Side-chain variants of a minibinder against the Tir chaperone

The target is the Tir chaperone of Citrobacter freundii.

Target sequence: MSSRSELLLERFAEKIGIGTISFNENRLCSFVIDEIYYISLSDTNDEYMMIYGVCGKFPTDNPNFALEILNANLWFRENGGPYLCYESGAQSLLLALRFPLDDVTPEKLENEIEVVVKSMENLYLVLHNQGITLENEHMKIEEISSNDNKHYYAGR

Starting minibinder sequence: EREGGRKIVPFGQEYSEEDDDASPEVREILRLAREEYKDNPYVKNALDVLVQPPSDPNSSYFVVEVVAPKGTLIAFYNAKTKKFIPVLFR

Co-folded model of the target and the binder:
Amino acid sequence: MSSRSELLLERFAEKIGIGTISFNENRLCSFVIDEIYYISLSDTNDEYMMIYGVCGKFPTDNPNFALEILNANLWFRENGGPYLCYESGAQSLLLALRFPLDDVTPEKLENEIEVVVKSMENLYLVLHNQGITLENEHMKIEEISSNDNKHYYAGR
Amino acid sequence: EREGGRKIVPFGQEYSEEDDDASPEVREILRLAREEYKDNPYVKNALDVLVQPPSDPNSSYFVVEVVAPKGTLIAFYNAKTKKFIPVLFR
């Protein structure tokens, strides 16, 4: 019997025409958007959907980086967006967004994925302006700047 | 139909280190993932490595999983840049 989250993934994949997607044994469903945004979806006890924007390895050699991330989180929180996380096992920087599965449509999932993607764009621009390059070095500001929707982050 | 939307590429069949029918590229990524994370304290002594190639063979992105007794480390691998992009451990 399919769970609510599994049915949501099925309807989402059908809506956007990407074939079949599913959660693996670790309850992750991954894909890449526009060749530059790494996304993983997860559920929690079929009650919540999590969207992870995968931003790369946390730059532990910059002693002020954690404070800059905490500062940026204030802006994301005030704008209803995802929050920045450090996951210590993989040493990853993540943008995480959580929403309940009650009455969720594929359109809602698509919109929340778009929020995460735009938040990743914003984060990359802010980090670039501070001279910080994440290990995802194939992504360049010019590639991000060609997206007309990248002006959402205003935190300092 | 896309209407100015985004290109989304999911991932396909999973392969483990024991699979004999994996492509040479997938077999290389299995080996590289074990080497990349061999000194990570959460997944040292890994039991297995899993790789999912992209569903679109023109994409260069793979998902890897390094499976260990305490949990699994999940990452993307970009075959063009040859870099691992870590996701999380769970």
């Amino acid at each position: 019997m399919s769970s609510r989250s599994e049915l949501l993934l099925e309807r989402f994949a059908e809506k956007i025409g990407i074939g079949t997607i599913s959660f693996n044994e670790n309850r992750l469903c991954s894909f890449v958007i526009d060749e530059i945004y790494y996304i993983s979806l997860s559920d929690t006890n079929d009650e919540y959907m999590m969207i992870y924007g995968v931003c790369g390895k946390f730059p532990t050699d910059n002693p002020n980086f954690a404070l800059e991330i905490l500062n940026a989180n204030l802006w994301f929180r005030e704008n209803g967006g995802p929050y920045l996380c450090y996951e210590s096992g993989a040493q990853s920087l993540l943008l995480a967004l959580r929403f309940p599965l009650d009455d969720v449509t594929p359109e809602k999932l698509e919109n929340e994925i778009e929020v995460v993607v735009k938040s990743m764009e914003n984060l990359y621009l802010v980090l670039h302006n501070q001279g910080i390059t994440l290990e995802n070095e194939h992504m360049k500001i010019e590639e991000i700047s060609s997206n007309d929707n990248k002006h959402y982050y205003a935190g300092r | 139909e896309r209407e100015g939307g985004r290109k989304i590429v999911p991932f396909g069949q999973e392969y483990s280190e024991e699979d004999d029918d994996a492509s040479p590229e997938v077999r290389e990524i299995l080996r590289l993932a074990r080497e990349e994370y061999k000194d990570n304290p959460y997944v040292k002594n890994a039991l297995d490595v899993l790789v999912q190639p992209p569903s679109d063979p023109n994409s260069s992105y793979f998902v890897v999983e390094v499976v260990a007794p305490k949990g699994t480390l999940i990452a993307f691998y970009n075959a063009k840049t040859k870099k691992f992009i870590p996701v999380l451990f769970r």

All structures and binding effects described here are computed predictions, not measurements.

The first variant, Lys7Tyr/Val9Trp, is predicted to be damaging relative to the starting design, which remains the incumbent. Both binder loop positions keep their backbone hydrogen bonds, to target Asp34 and Val32 respectively. Tyr7 trades a salt bridge with target Glu35 for contact with His151, and Trp9 lies against target Val32 and Glu35. Nearby, binder Ile8 and Pro10 lose contacts with target Ile16, Ile18 and Ile33, suggesting that the added bulk pulls the loop off this hydrophobic patch.

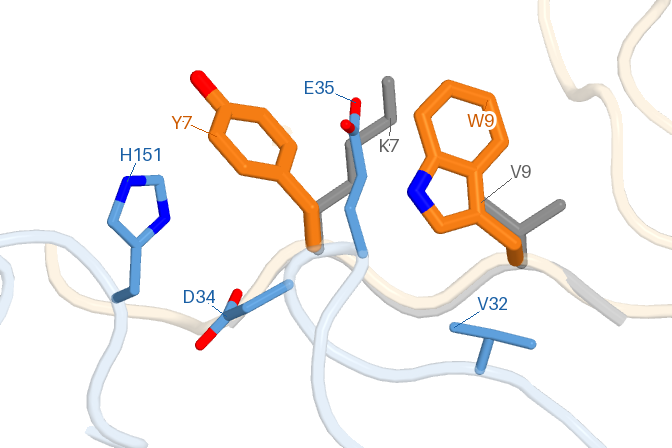
Lys7Tyr/Val9Trp, with old side chains in gray, new ones in orange, and target Val32, Asp34, Glu35 and His151 in blue. These views use one predicted model apiece and draw its polar contacts as dashes; some don't hold up in repeat predictions, and the text doesn't count them.

Val87Tyr/Arg90Asn leaves the modelled interface about level and is not kept. In the binder's fourth strand, Tyr87 reaches beyond target Val54 to Tyr52 and Leu94 and hydrogen-bonds to Ser40. The shorter Asn90 gives up the arginine's hydrogen bonds to target Asn26 and Ser42. The gain and loss may cancel, or both may matter little.

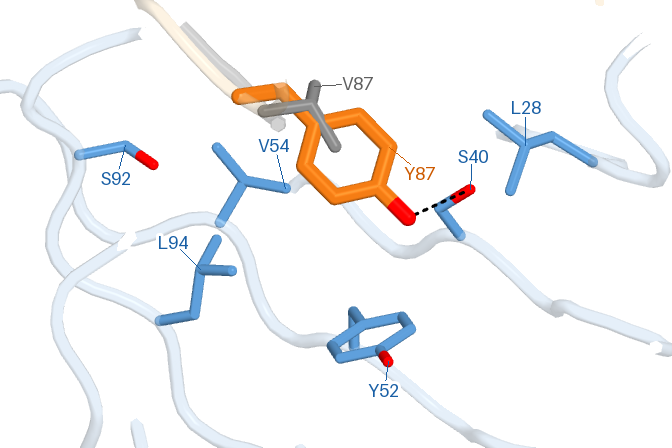
Val87Tyr among target Leu28, Ser40, Tyr52, Val54, Ser92 and Leu94.

Phe89Ile/Arg90Gln is predicted to be tolerated, without displacing the incumbent. At the end of the same strand, Ile89 loses a backbone hydrogen bond to target Glu87 but touches Ala90 as well as Gly89. Gln90 keeps the bond to the target's Asn26 backbone and drops the one to Ser42. Neither original side chain appears essential.

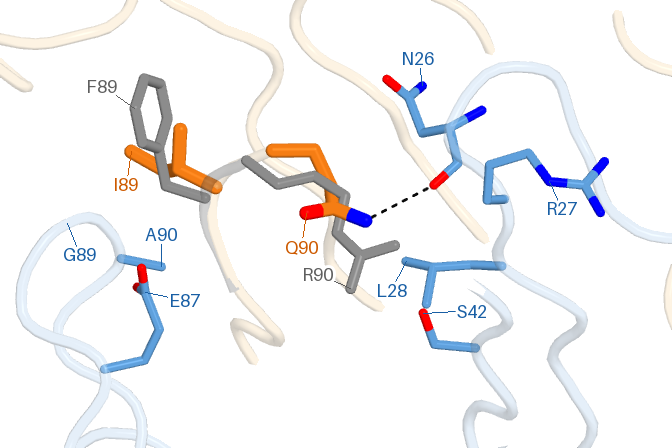
Phe89Ile/Arg90Gln near target Asn26, Ser42, Glu87, Gly89 and Ala90.

With Glu1Ser/Val87Ala, the modelled interface improves slightly, and this variant becomes the incumbent. Binder residue 1 has no consistent target contact in either form. Ala87 retains the valine's contact with target Val54 and its backbone hydrogen bond to Ser92, while binder Leu88 leaves target Glu87 for Leu28 and Leu94. A smaller neighbor may let this leucine settle against hydrophobic surface, although neither change is tested alone.

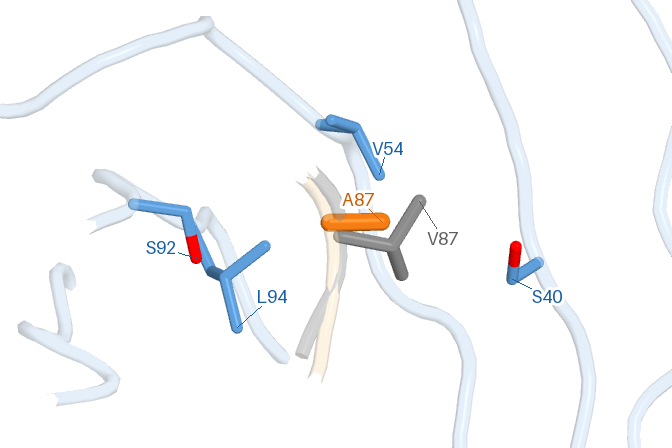
Val87Ala beside target Ser40, Val54, Ser92 and Leu94.

Tyr61Arg/Ala87Ser is computed to be strongly unfavorable and is dropped. In the incumbent, Tyr61 on the second strand rests against target Val32, Glu35 and Tyr38, and Ala87 meets target Val54. The variant cannot be placed reliably on the target, so its contacts offer no explanation. Putting charged or polar groups against these largely nonpolar sites is one possible cause.

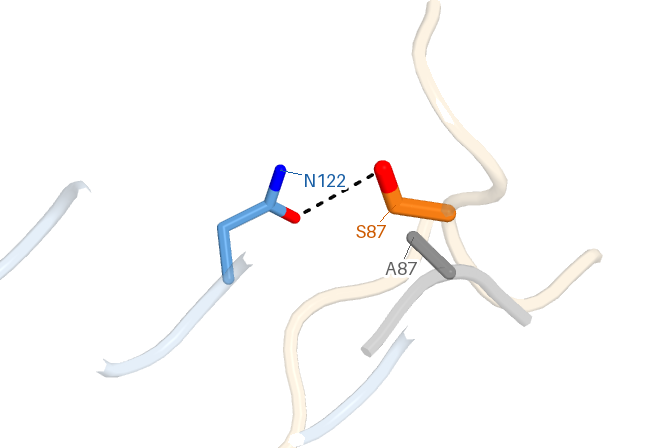
Ala87Ser with target Asn122, the old binder overlaid on the new pose.

Lys7Arg/Tyr42Lys is computed to be roughly neutral, so the incumbent stands. Arg7 preserves the backbone bonds to target Asp34 but not the salt bridge to Glu35, which suggests that the bridge is dispensable. In another binder loop, Lys42 touches target Gly89 as the tyrosine does.

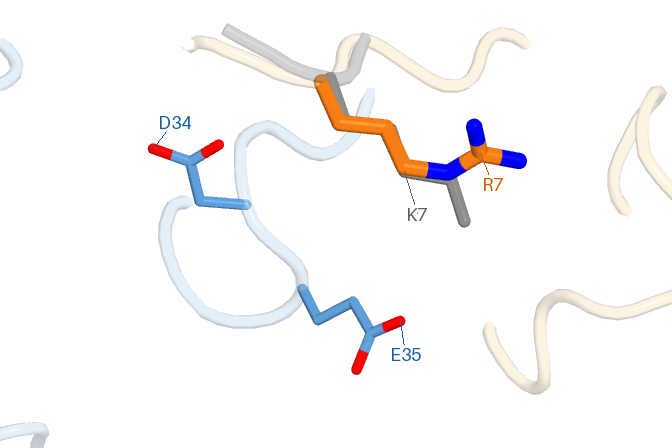
Lys7Arg next to target Asp34 and Glu35.

Arg2Ala/Thr72Gln makes little difference to the modelled interface and is not carried forward. Ala2 removes a positive charge from beside target Lys15, but also a contact with Ile16. On the third strand, Gln72 hydrogen-bonds to target Asn26 while binder Arg90 loses its hold on that residue, so the new bond may merely replace an old one.

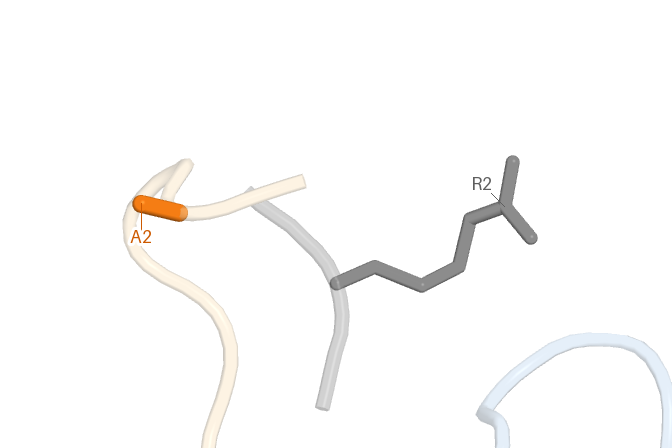
Arg2Ala, with the old binder overlaid on the new pose and no target residue near enough to draw.

The modelled interface deteriorates sharply with Arg6Tyr/Ala87Leu, and the incumbent is retained. Binder Arg6, in the N-terminal loop, forms salt bridges with target Asp34 and Glu114 and lies along Ile33 and Val117. Tyr6 offers only a backbone hydrogen bond to target Asp34. Leu87 adds contact with target Ser40, but binder Phe76 and Pro86 part from target Val54 and Gly56. Because a bulky tyrosine at 87 is tolerated in an earlier pair, the lost arginine is the likelier cause, though leucine's branched shape could contribute.

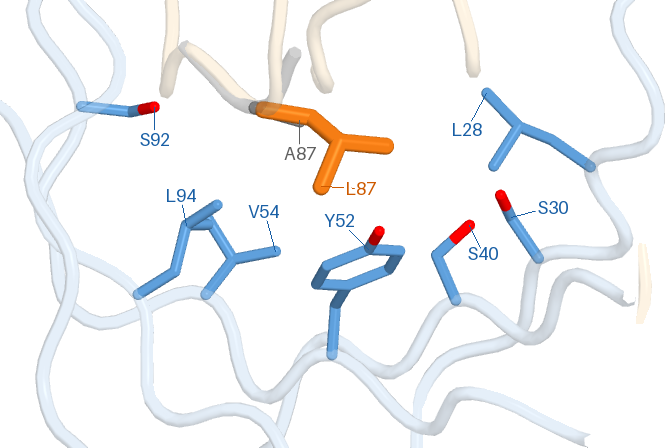
Ala87Leu among target Leu28, Ser30, Ser40, Tyr52, Val54, Ser92 and Leu94.

Gln52Thr/Ile85Ser is predicted to be severely damaging and is set aside. Gln52, on the first strand, only grazes target Asn24, and Thr52 makes no lasting contact. On the fourth strand, Ser85 still meets target Tyr38 but no longer reaches Asn136. Further away, binder Pro10 and Phe11 lose contacts with target Ile21, Ser30 and Val32. Serine may cover the target's aromatic ring poorly, although an effect of Thr52 on the binder's fold cannot be excluded.

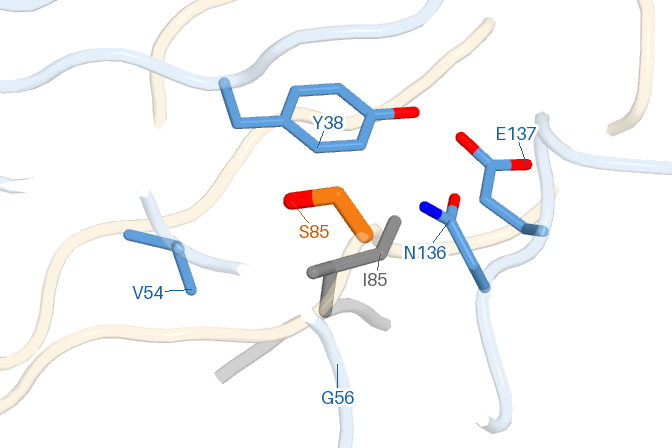
Ile85Ser near target Tyr38, Val54, Gly56, Asn136 and Glu137.

Arg6Trp/Ala87Trp is computed to be unfavorable, leaving the incumbent in place. Trp6 spreads over target Ile33, Glu110, Ile113 and Glu114 but cannot form the arginine's salt bridges. Trp87 makes the same contacts as the tolerated Tyr87, including the hydrogen bond to target Ser40. This again suggests that an aromatic ring at binder position 6 is a poor substitute for positive charge beside acidic target residues.

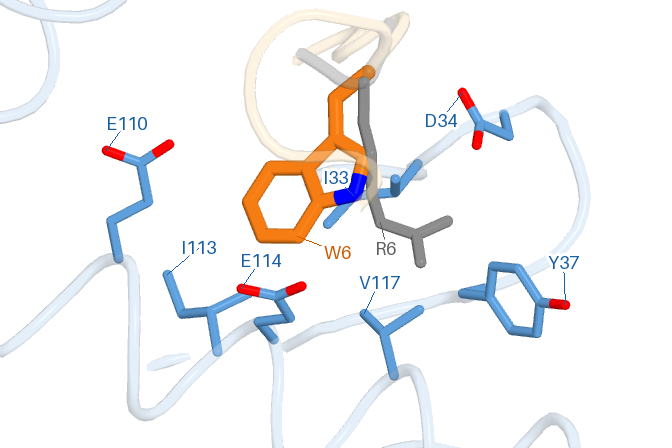
Arg6Trp with target Ile33, Asp34, Glu110, Ile113, Glu114 and Val117.

With Val9Tyr/Phe76Leu, the modelled interface deteriorates, and neither change is kept. Phe76 on the third strand spans target Ser30, Val32, Tyr38 and Val54, whereas the smaller leucine reaches only Tyr38. Tyr9 adds contact with target Val32, Asp34 and Glu35, yet binder Ile8 and Pro10 lose target Ile33 and Ile18, as they do in the Trp9 variant. Both thinner coverage of the target's sheet and a disturbed loop may contribute.

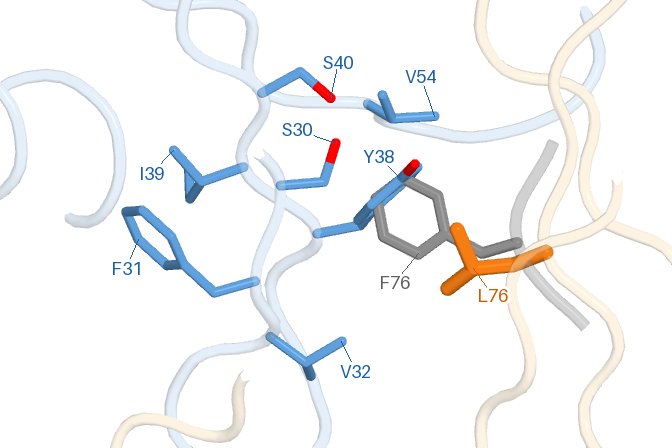
Phe76Leu facing target Ser30, Val32, Tyr38 and Val54.

Tyr61Val/Phe89Tyr is predicted to be advantageous and becomes the incumbent. Val61, a residue well suited to strands, keeps contact with target Val32 and Tyr38 but releases Glu35, which now hydrogen-bonds to binder Ser59 and Ser60. Binder Arg6 gains a salt bridge with target Glu121. Tyr89 repeats the phenylalanine's contacts with target Glu87 and Gly89. The rearrangement around position 61 is a plausible source of the gain, but the two changes are not separated.

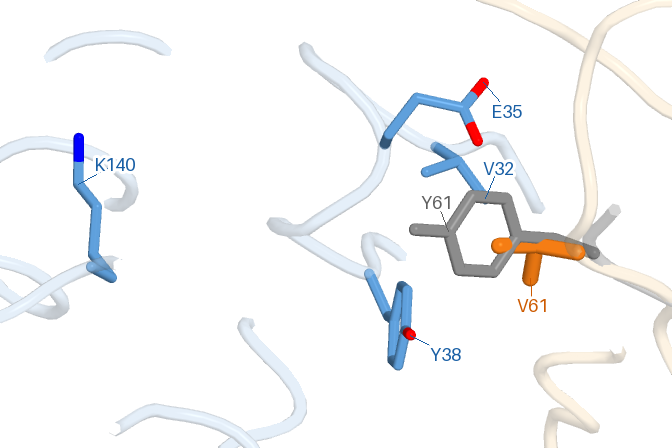
Tyr61Val beside target Val32, Glu35, Tyr38 and Lys140.

Glu3Ala/Ile85Val is predicted to be tolerated but no better than the new incumbent, which stays. Ala3 removes a negative charge near target Glu110 and Glu114 while keeping contact with Ile16 and Glu110. Val85 remains against target Tyr38 and exchanges Asn136 for Gly56 and Glu135. The contrast with the Ser85 variant is consistent with a preference for a nonpolar side chain here.

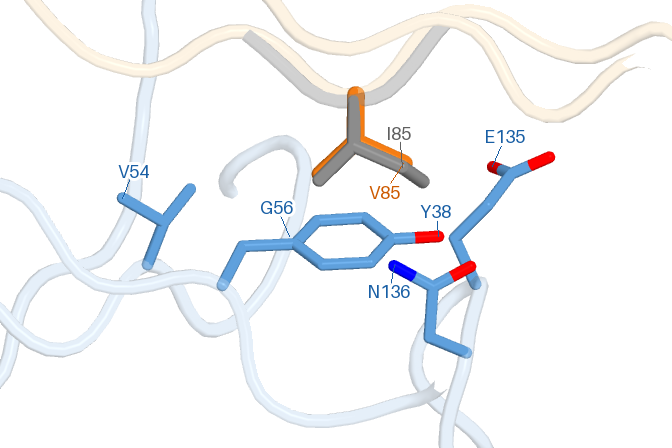
Ile85Val near target Tyr38, Val54, Gly56, Glu135 and Asn136.

Ile74Tyr/Lys83Glu is computed to be favorable and is carried forward. On the third strand, Tyr74 keeps the isoleucine's contact with target Leu28 and adds hydrogen bonds to Asn24 and Asn26, while binder Glu65 loses its bond to Asn24. On the fourth strand, where Lys83 has no stable partner, Glu83 touches target Glu135 and hydrogen-bonds to the Asn136 backbone. Binder Asn78 and Thr81 also gain contact with target Asn136. Either change, or both, may help by extending the polar rim of the interface.

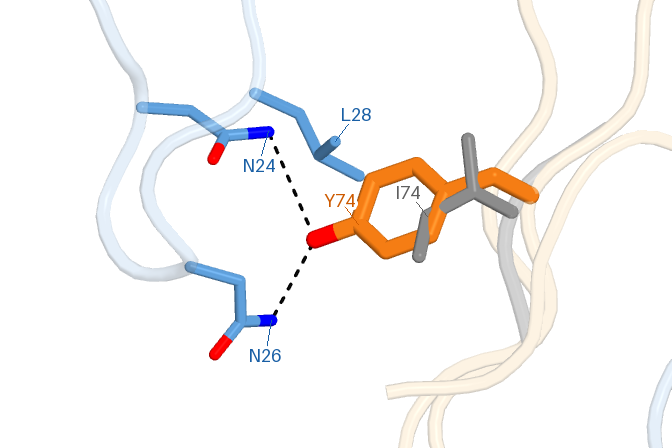
Ile74Tyr with target Asn24, Asn26 and Leu28.

The best design overall carries Glu1Ser/Tyr61Val/Ile74Tyr/Lys83Glu/Val87Ala/Phe89Tyr. Its interface is modelled with confidence and is predicted to be far better than that of the starting design.

Final sequence: SREGGRKIVPFGQEYSEEDDDASPEVREILRLAREEYKDNPYVKNALDVLVQPPSDPNSSVFVVEVVAPKGTLYAFYNAKTKEFIPALYR

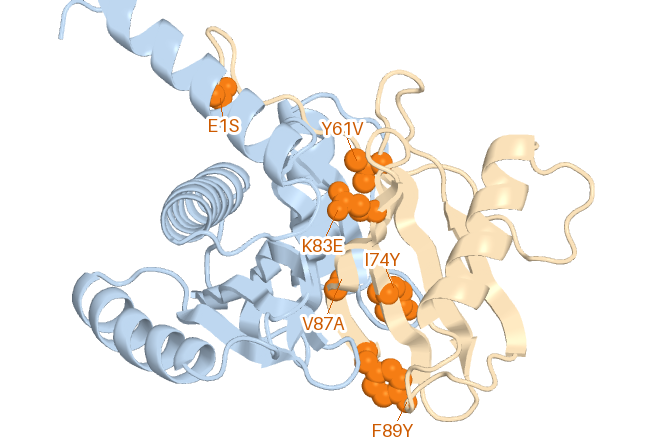
The final complex, with the target in pale blue, the binder in pale orange, and side chains that differ from the start as orange spheres.

Since all changes come in pairs, the preferences of single positions are inferences. The predictions favor a binder loop whose residues 7 and 9 pair through their backbones with target Asp34 and Val32, while Ile8, Pro10 and Phe11 cover the hydrophobic patch around target Ile16, Ile18, Ile21, Phe31 and Ile33. They favor arginine at binder position 6, facing target Asp34 and Glu114. Across the target's sheet, they favor phenylalanine at binder position 76, valine at 61, and isoleucine or valine at 85, all around target Tyr38. Alanine suffices at 87, with Leu88 beside it on target Leu28, Tyr52 and Leu94. At the rim, they favor binder Tyr74 and Glu83 together, as hydrogen-bond partners for target Asn24, Asn26 and Asn136. Binder positions 2, 3, 42, 72, 89 and 90 appear more permissive. The predictions argue against aromatic residues at 6 or 9, a smaller side chain at 76, serine at 85, and arginine at 61 combined with serine at 87.